An arginine, long and positively charged, stands on one of the loops that make up most of this site. The target is a beta/gamma crystallin family protein from an unclassified Symploca, and its sequence here may be just one domain. The binder was a helical miniprotein of 63 residues. Every effect was worked out by comparing predicted structures, so structures and outcomes alike were computed rather than measured.

Target sequence: MSSIDSKLQELHTIPGVEDLSQENAATCSGGAITLYGLRNHRGANISFQGGAISNLNNLNFGDRASSIEITGNKPWRLWARPNFGGLSKIFLPGKYNLGIILNNNVESIARID

Starting binder: MTMKELFRFLAKNPSVKELSSALDGLIMQLEFYEDVGDKKNVKEYEEMEEIAAAVRDKKKRAQ

In silico complex, binder last:
């Protein structure tokens, strides 16, 4: 395990309680995902505040995601085929470069509520 | 692959599937250079990734 758990705790201990965008208490609606067309959160991007997108090709973003950022407190599942099919992976909130299985291969996504 | 090799590959009018496979290969190399801390090659491969992705995206829109 891992320094990731430590970094998450550190993030929560930083003062600046001015209750930022959602105000910590009010953010129970969950998180958003941003898909980026290049690694390291570069390039064209598209964001969703929740729900499910059964075919990213309808938004011209099918098979384009190479990195993602998930905010808030809800995970998202990303699939290699439309309509929630094929290989998939669940991501907790955080920033990720997609691995070889999903990189440039994501066609549907859904928030896990 | 080098930038020169990438442009020769692109000049052959590769399919969306061939472009996606090339992007996977570029990204594997990019990940390797990130892991070893080779910032010069990271930058070069990021540029190649951007070029290949733009060509693939344009070709997908035309289909």
């Amino acid at each position: 395990m891992s320094s990731i758990d430590s970094k998450l705790q550190e993030l929560h201990t930083i003062p600046g309680v001015e209750d930022l965008s959602q105000e910590n208490a009010a953010t129970c609606s969950g998180g958003a995902i941003t898909l980026y067309g290049l690694r390291n959160h570069r390039g064209a991007n598209i964001s969703f505040q929740g729900g499910a997108i059964s075919n990213l090709n309808n938004l011209n973003f099918g098979d384009r995601a190479s990195s993602i950022e998930i905010t808030g407190n809800k995970p998202w599942r990303l699939w290699a085929r439309p309509n929630f099919g094929g290989l998939s992976k669940i991501f907790l909130p955080g920033k990720y470069n997609l691995g070889i299985i999903l990189n440039n291969n994501v066609e549907s996504i859904a928030r896990i509520d | 692959m080098t930038m020169k090799e990438l442009f020769r590959f692109l000049a052959k009018n590769p399919s969306v599937k061939e472009l996606s496979s090339a992007l996977d290969g570029l990204i594997m190399q990019l990940e390797f250079y990130e892991d070893v801390g080779d910032k010069k090659n990271v930058k070069e491969y990021e540029e190649m990734e951007e070029i290949a992705a733009a060509v693939r995206d344009k070709k997908k829109r035309a289909q």

The starting binder, which had no reliably modelled position on the target, served as the first working design.

Trial 1 made I27S+D57E, and this binder was predicted to engage the target less tightly than the working design did. The substitutions put a small polar side chain in place of a hydrophobic one on helix 2 and lengthened an acid on helix 3. Neither design docked convincingly, so contacts could not explain the decline or assign it to one substitution. Both were dropped.

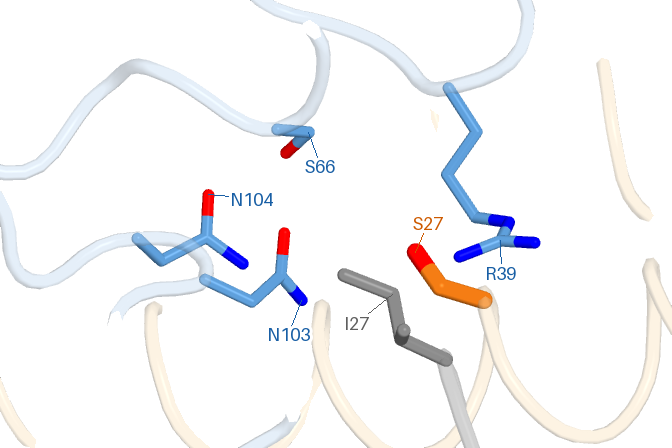
I27S near target Arg39, Ser66, Asn103 and Asn104, with the old side chain gray, the new one orange and the target's residues blue. These views use one predicted model apiece and draw its polar contacts as dashes; the text follows the consensus of the predictions, so the two can differ.

With E34L in trial 2, the modelled binder held the target less firmly. A negative charge on helix 2 had given way to a hydrophobic side chain. The placement remained uncertain, leaving no dependable contacts to compare, and the glutamate was kept.

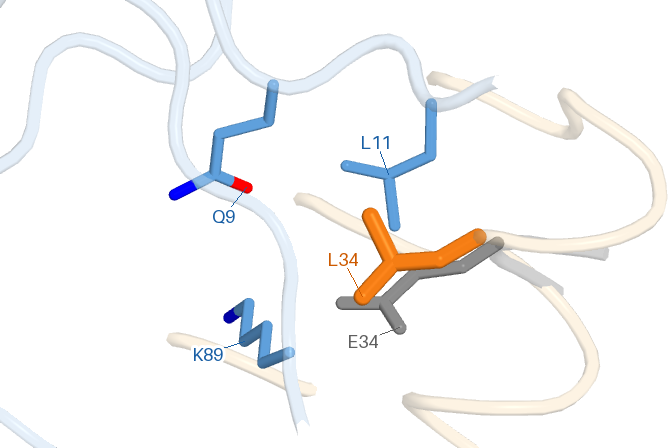
E34L with target Gln9, Leu11 and Lys89, the old binder laid onto the new pose.

Trial 3 tried E34H, and the computed effect on binding was negative. Histidine can form hydrogen bonds but, like leucine, lacks the glutamate's charge. That shared loss may have mattered, although there was still no trustworthy complex in which to check. The starting sequence remained the working design.

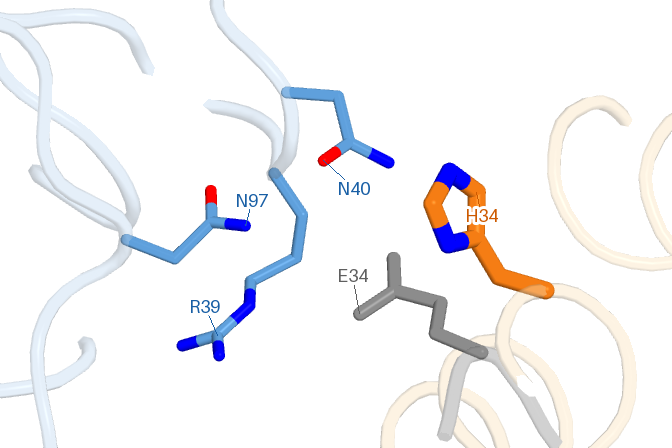
E34H with target Arg39, Asn40 and Asn97.

For the binder carrying D24N in trial 4, the predicted association with the target was favored over that of the working design. A well-defined complex appeared, with the new Asn24 on helix 2 hydrogen bonding to target Asn103 and Asn104. An amide can both donate and accept hydrogen bonds, whereas aspartate only accepts them and is costly to strip of water, which probably made asparagine the better partner for this neutral patch. D24N was carried forward.

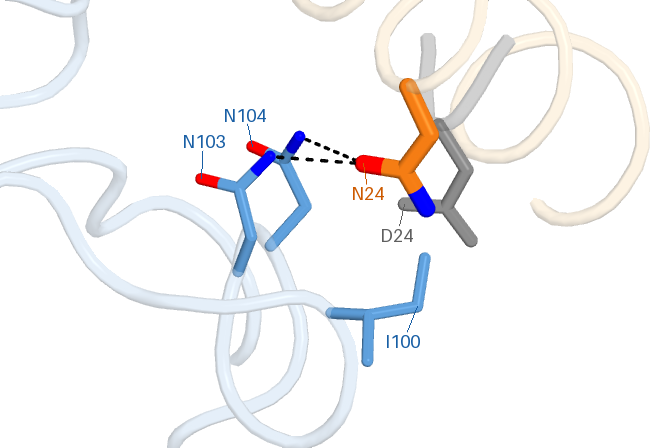
D24N with target Ile100, Asn103 and Asn104.

Trial 5 introduced I27M and gave a much better binder in the prediction. Ile27 had only grazed target Arg39, Ser66, Asn103 and Asn104, while Met27 settled against target Ile100. Binder Asn24 also came to rest on Ile100, and binder Glu49 packed against target Arg39 as binder Glu31 stopped doing so. The longer, unbranched methionine seemingly reached a hydrophobic surface that isoleucine could not, letting the helices seat differently. I27M joined the working design.

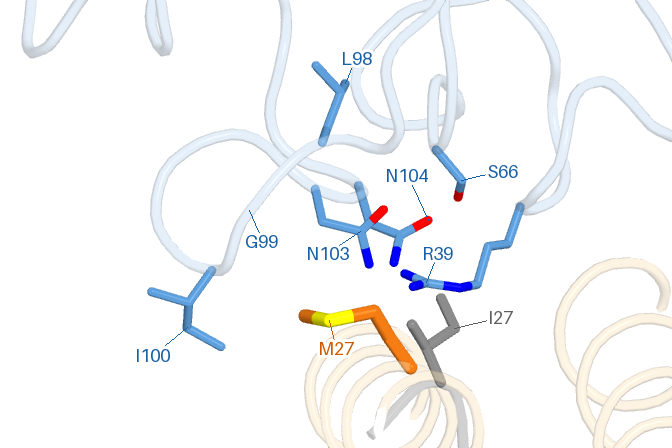
I27M with target Ile100, Arg39, Ser66, Asn103 and Asn104 among the surrounding residues.

Once E46D was made in trial 6, the binder was expected to bind far more loosely. Glu46 on helix 3 had lain against target Arg42 and formed a salt bridge with it. With aspartate, the binder no longer had a clear docking position. The charge was unchanged and the side chain just one carbon shorter, which suggested that reach mattered as well as charge. Glu46 stayed.

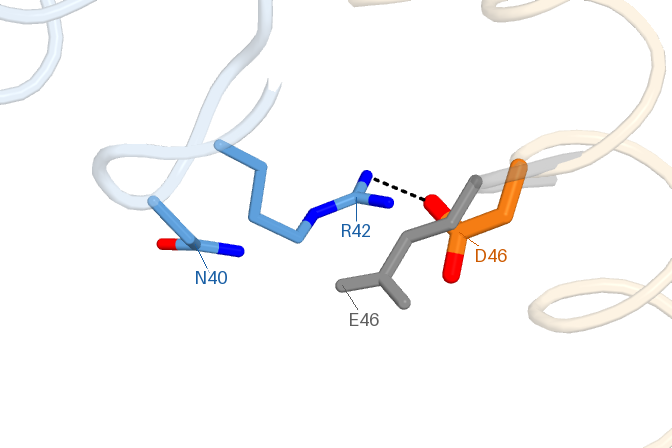
E46D with target Asn40 and Arg42.

The binder bearing K60H, in trial 7, was predicted to engage the target far less tightly than the working design did. Lys60, late in helix 3, had only brushed target Asn57, Gly62 and Asp63, yet the histidine variant could not be placed with confidence. Such light contacts did not explain so large a drop, though a flexible positive side chain may have suited the surroundings of Asp63 better than a short, mostly neutral ring. The substitution was discarded.

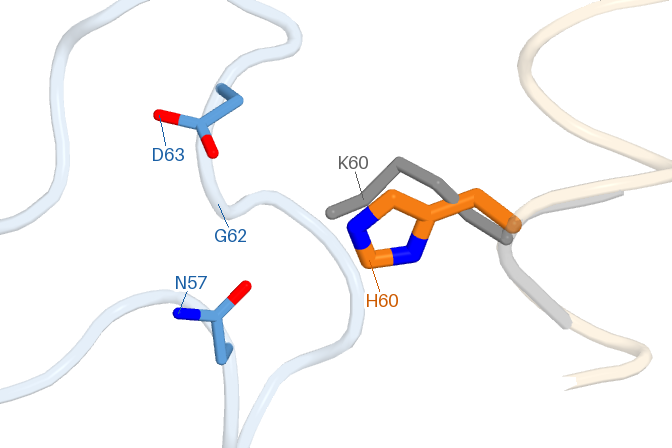
K60H with target Asn57, Gly62 and Asp63.

With E34A in trial 8, the binder held the target much less firmly in the model. Glu34 had formed a salt bridge with target Arg39 and a hydrogen bond with target Asn40, and alanine made no lasting contact. Binder Glu31 picked up a salt bridge to Arg39 and binder Met27 packed against that arginine, but this did not make up the loss. Together with the leucine and histidine results, the outcome pointed to a need for the carboxylate at position 34, so it was retained.

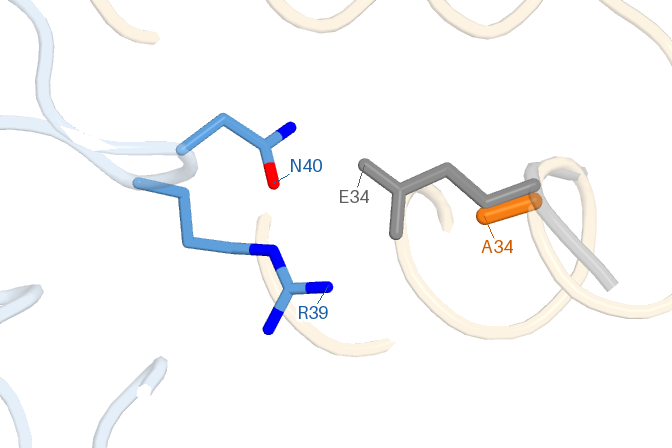
E34A with target Arg39 and Asn40.

Trial 9 tested M27R, whose predicted effect on binding was strongly negative. Met27 had packed against target Ile100, and the arginine variant lost its defined placement altogether. Arginine has the length, but its charged tip was probably a poor match for a hydrophobic contact and may have been repelled by the nearby target Arg39. The working design kept methionine.

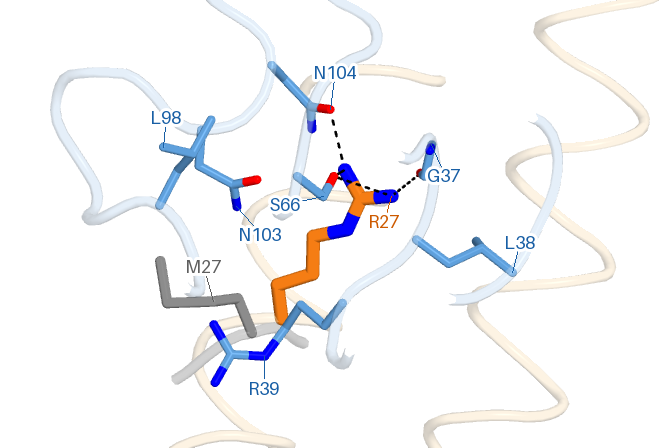
M27R with target Leu38, Arg39, Leu98, Asn103 and Asn104 among the surrounding residues.

For the binder carrying Q29K in trial 10, the computed association was more favorable than the working design's. Neither glutamine nor lysine at this helix 2 position touched the target consistently, so contacts gave no explanation. An indirect effect on the helix or on the binder's charge balance was possible. Q29K was carried forward.

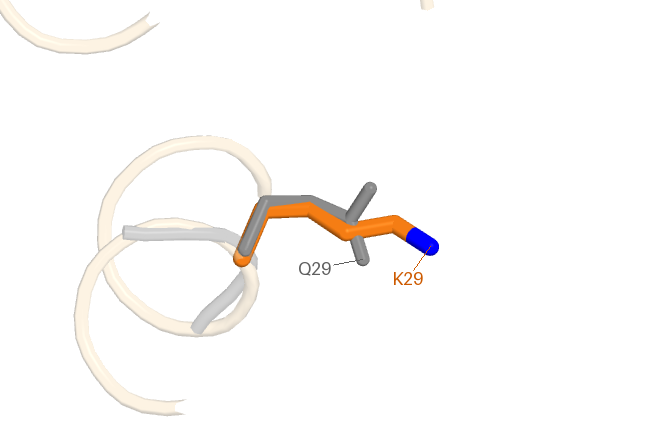
Q29K, with no target residue close enough to be drawn.

Trial 11 combined E49L+R56S and produced a much worse predicted binder. Both positions lay on helix 3. Glu49 had packed against target Leu38 and Arg39, hydrogen bonded to the Arg39 backbone and formed a salt bridge with target Arg42. Arg56 had hydrogen bonded to target Asn104 and the backbone of target Asp63, while lying against target Arg64 despite their like charges. Leucine could make none of the glutamate's polar bonds, and serine was probably too short to replace arginine. The variant had no credible docked arrangement and was dropped, with each substitution's share unknown.

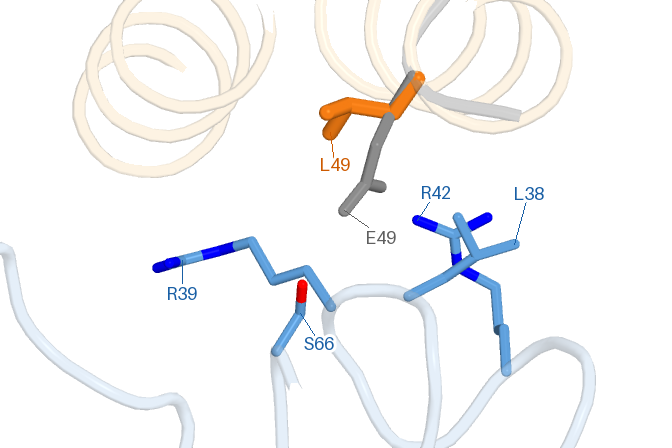
E49L with target Leu38, Arg39, Arg42 and Ser66, the variant laid onto the earlier design's pose.

Once S20M+E31Q was introduced on helix 2 in trial 12, the modelled binder bound more loosely. Ser20 had skimmed target Asn104, whereas Met20 packed against target Asp63. Gln31, like the glutamate before it, only grazed target Arg39. Binder Lys60 gained a hydrogen bond to the backbone of target Gly62, but binder Leu23 lost its packing on Asn104. A bulky hydrophobic group beside an acid may have been a poor trade, or the charge removed near Arg39 may have been missed. Neither substitution was kept.

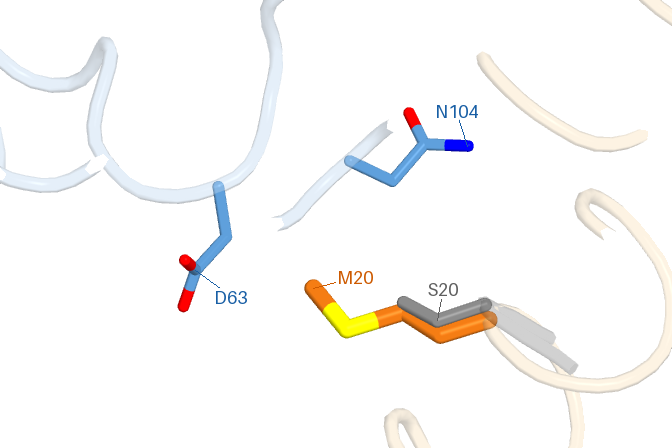
S20M with target Asp63 and Asn104.

The binder bearing S21R+E47R, in trial 13, was predicted to engage the target more tightly than the working design did. Neither position 21 on helix 2 nor position 47 on helix 3 made a persistent target contact, before or after. Binder Lys60 gained the hydrogen bond to the target Gly62 backbone, but that bond had also appeared in trial 12 and was hardly a full explanation. The pair made the binder more positive, and both were carried forward without either earning separate credit.

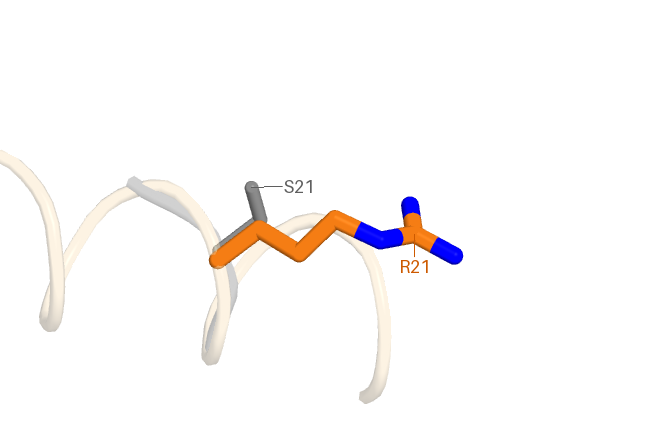
S21R, with no target residue near enough to appear.

With N24D+E34R in trial 14, the binder was computed to hold the target far less firmly. Asn24 had packed on target Ile100 and hydrogen bonded to target Asn103 and Asn104. Glu34 had packed and formed a salt bridge with target Arg39, besides bonding to target Asn40. The variant could not be docked reliably. It had restored the starting aspartate and put a positive charge where an acid had met Arg39, either of which could have hurt. The working design was unchanged.

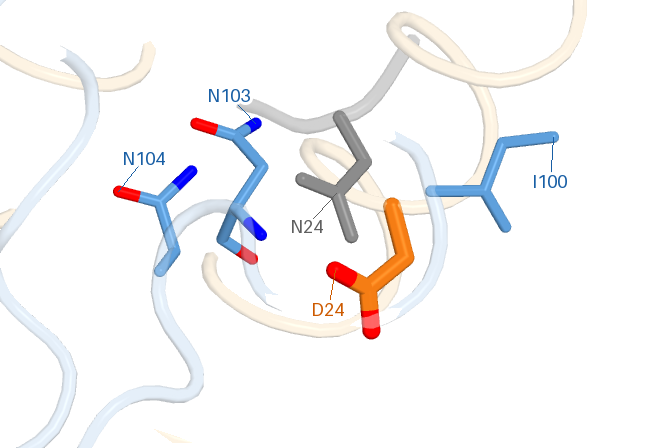
N24D, made alongside E34R, with target Ile100, Asn103 and Asn104.

Trial 15 paired L23M+R56K, and the expected effect on binding was strongly negative. Met23 on helix 2 packed against target Asn104 as leucine had. Lys56 kept the hydrogen bond to the target Asp63 backbone but lost arginine's bond to Asn104 and its packing on target Arg64. Neither relief from the like charge of Arg64 nor a new salt bridge from binder Glu50 to target Arg42 compensated. Arginine's flat, branched tip can bond in several directions at once, making its loss the likelier cause, although R56K was not tested alone. The pair was set aside.

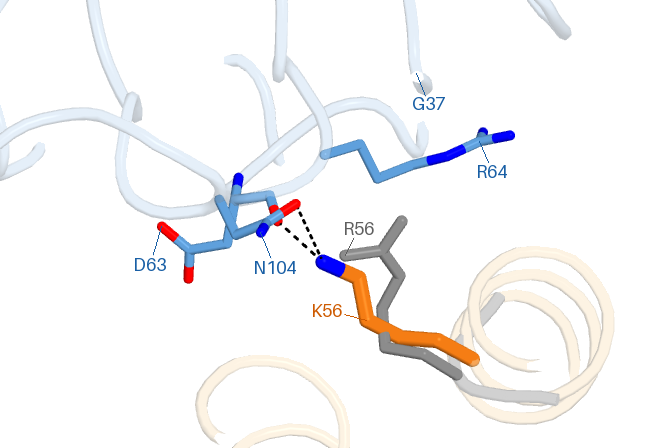
R56K with target Gly37, Asp63, Arg64 and Asn104.

For the binder carrying N24D alone, in trial 16, the predicted association was disfavored relative to the working design. Asp24 still packed on target Ile100 and hydrogen bonded to target Asn103 and Asn104, so the contacts did not account for the difference. The cost of partly burying a charge was a plausible reason, consistent with trial 4. The drop was smaller than in trial 14, implying that E34R had done harm of its own there. Asn24 was retained.

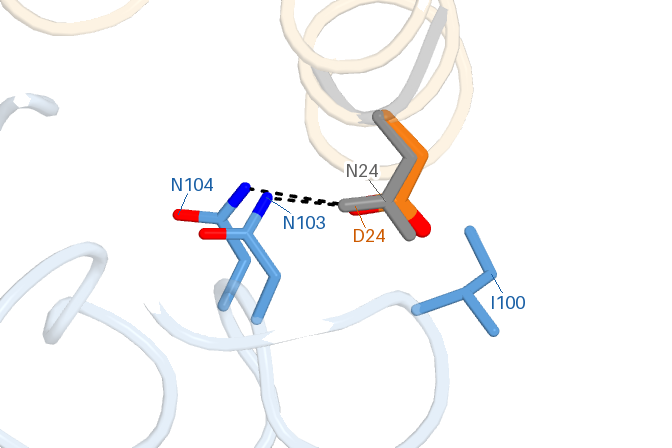
N24D on its own, with target Ile100, Asn103 and Asn104.

Trial 17 made S20T+L30I on helix 2, with essentially no change in predicted binding. Thr20 brushed target Asn104 just as serine had. Leu30 had packed on target Arg39, while Ile30 only grazed Arg39 and Asn40. Binder Glu34 lost its packing and salt bridge with Arg39, and binder Met27 and Glu31 respectively took over those roles. A similar handover had not rescued E34A, perhaps because that variant also lost the bond to Asn40, which survived here. The substitutions were not adopted.

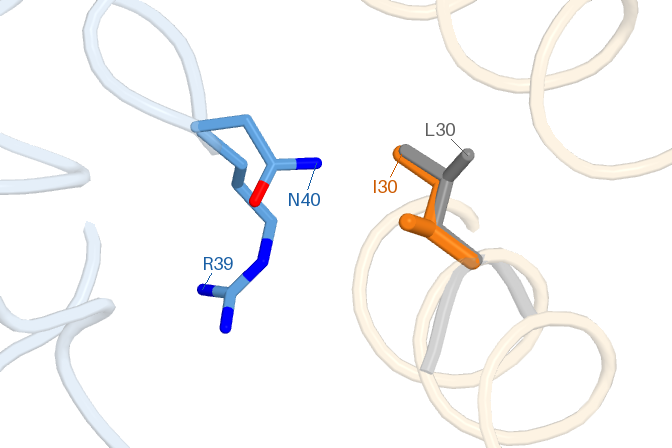
L30I with target Arg39 and Asn40.

The best design was therefore that of trial 13, carrying S21R+D24N+I27M+Q29K+E47R. It had a confidently modelled interface and was predicted to bind far better than the start.

Final binder: MTMKELFRFLAKNPSVKELSRALNGLMMKLEFYEDVGDKKNVKEYERMEEIAAAVRDKKKRAQ

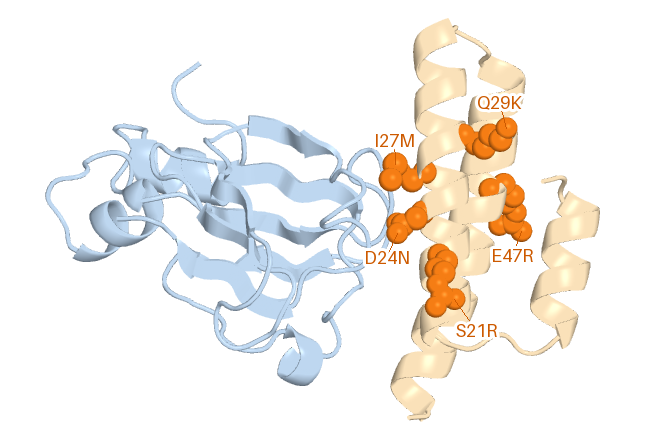
The whole final complex, with the target pale blue, the binder pale orange and the side chains that differ from the start shown as orange spheres.

The predictions favored a binder that met the target's arginines with glutamates. Binder Glu34 served target Arg39 and Asn40, with binder Leu30 packing alongside, while binder Glu46 and Glu49 shared target Arg42. Target Leu38 was covered by binder Glu49 and Glu50, and target Arg64 paired with binder Asp57. At the patch formed by target Ile100, Asn103 and Asn104, the models preferred uncharged partners: an amide at binder position 24 and a long, flexible hydrophobic side chain at 27, with Leu23 resting on Asn104. Binder Arg56 and Lys60 bonded to the backbone of the target loop holding Gly62 and Asp63, and both appeared worth keeping.

The changes to avoid, on these predictions, were removing or reversing the charge at binder position 34, shortening the acid at 46, placing aspartate at 24 or arginine at 27, and putting histidine at 60. Replacing Glu49 or Arg56 also looked risky, though each was changed only in combination. Positive side chains at 21, 29 and 47 accompanied computed gains without steady contact, which made them a weaker guide than the interface positions.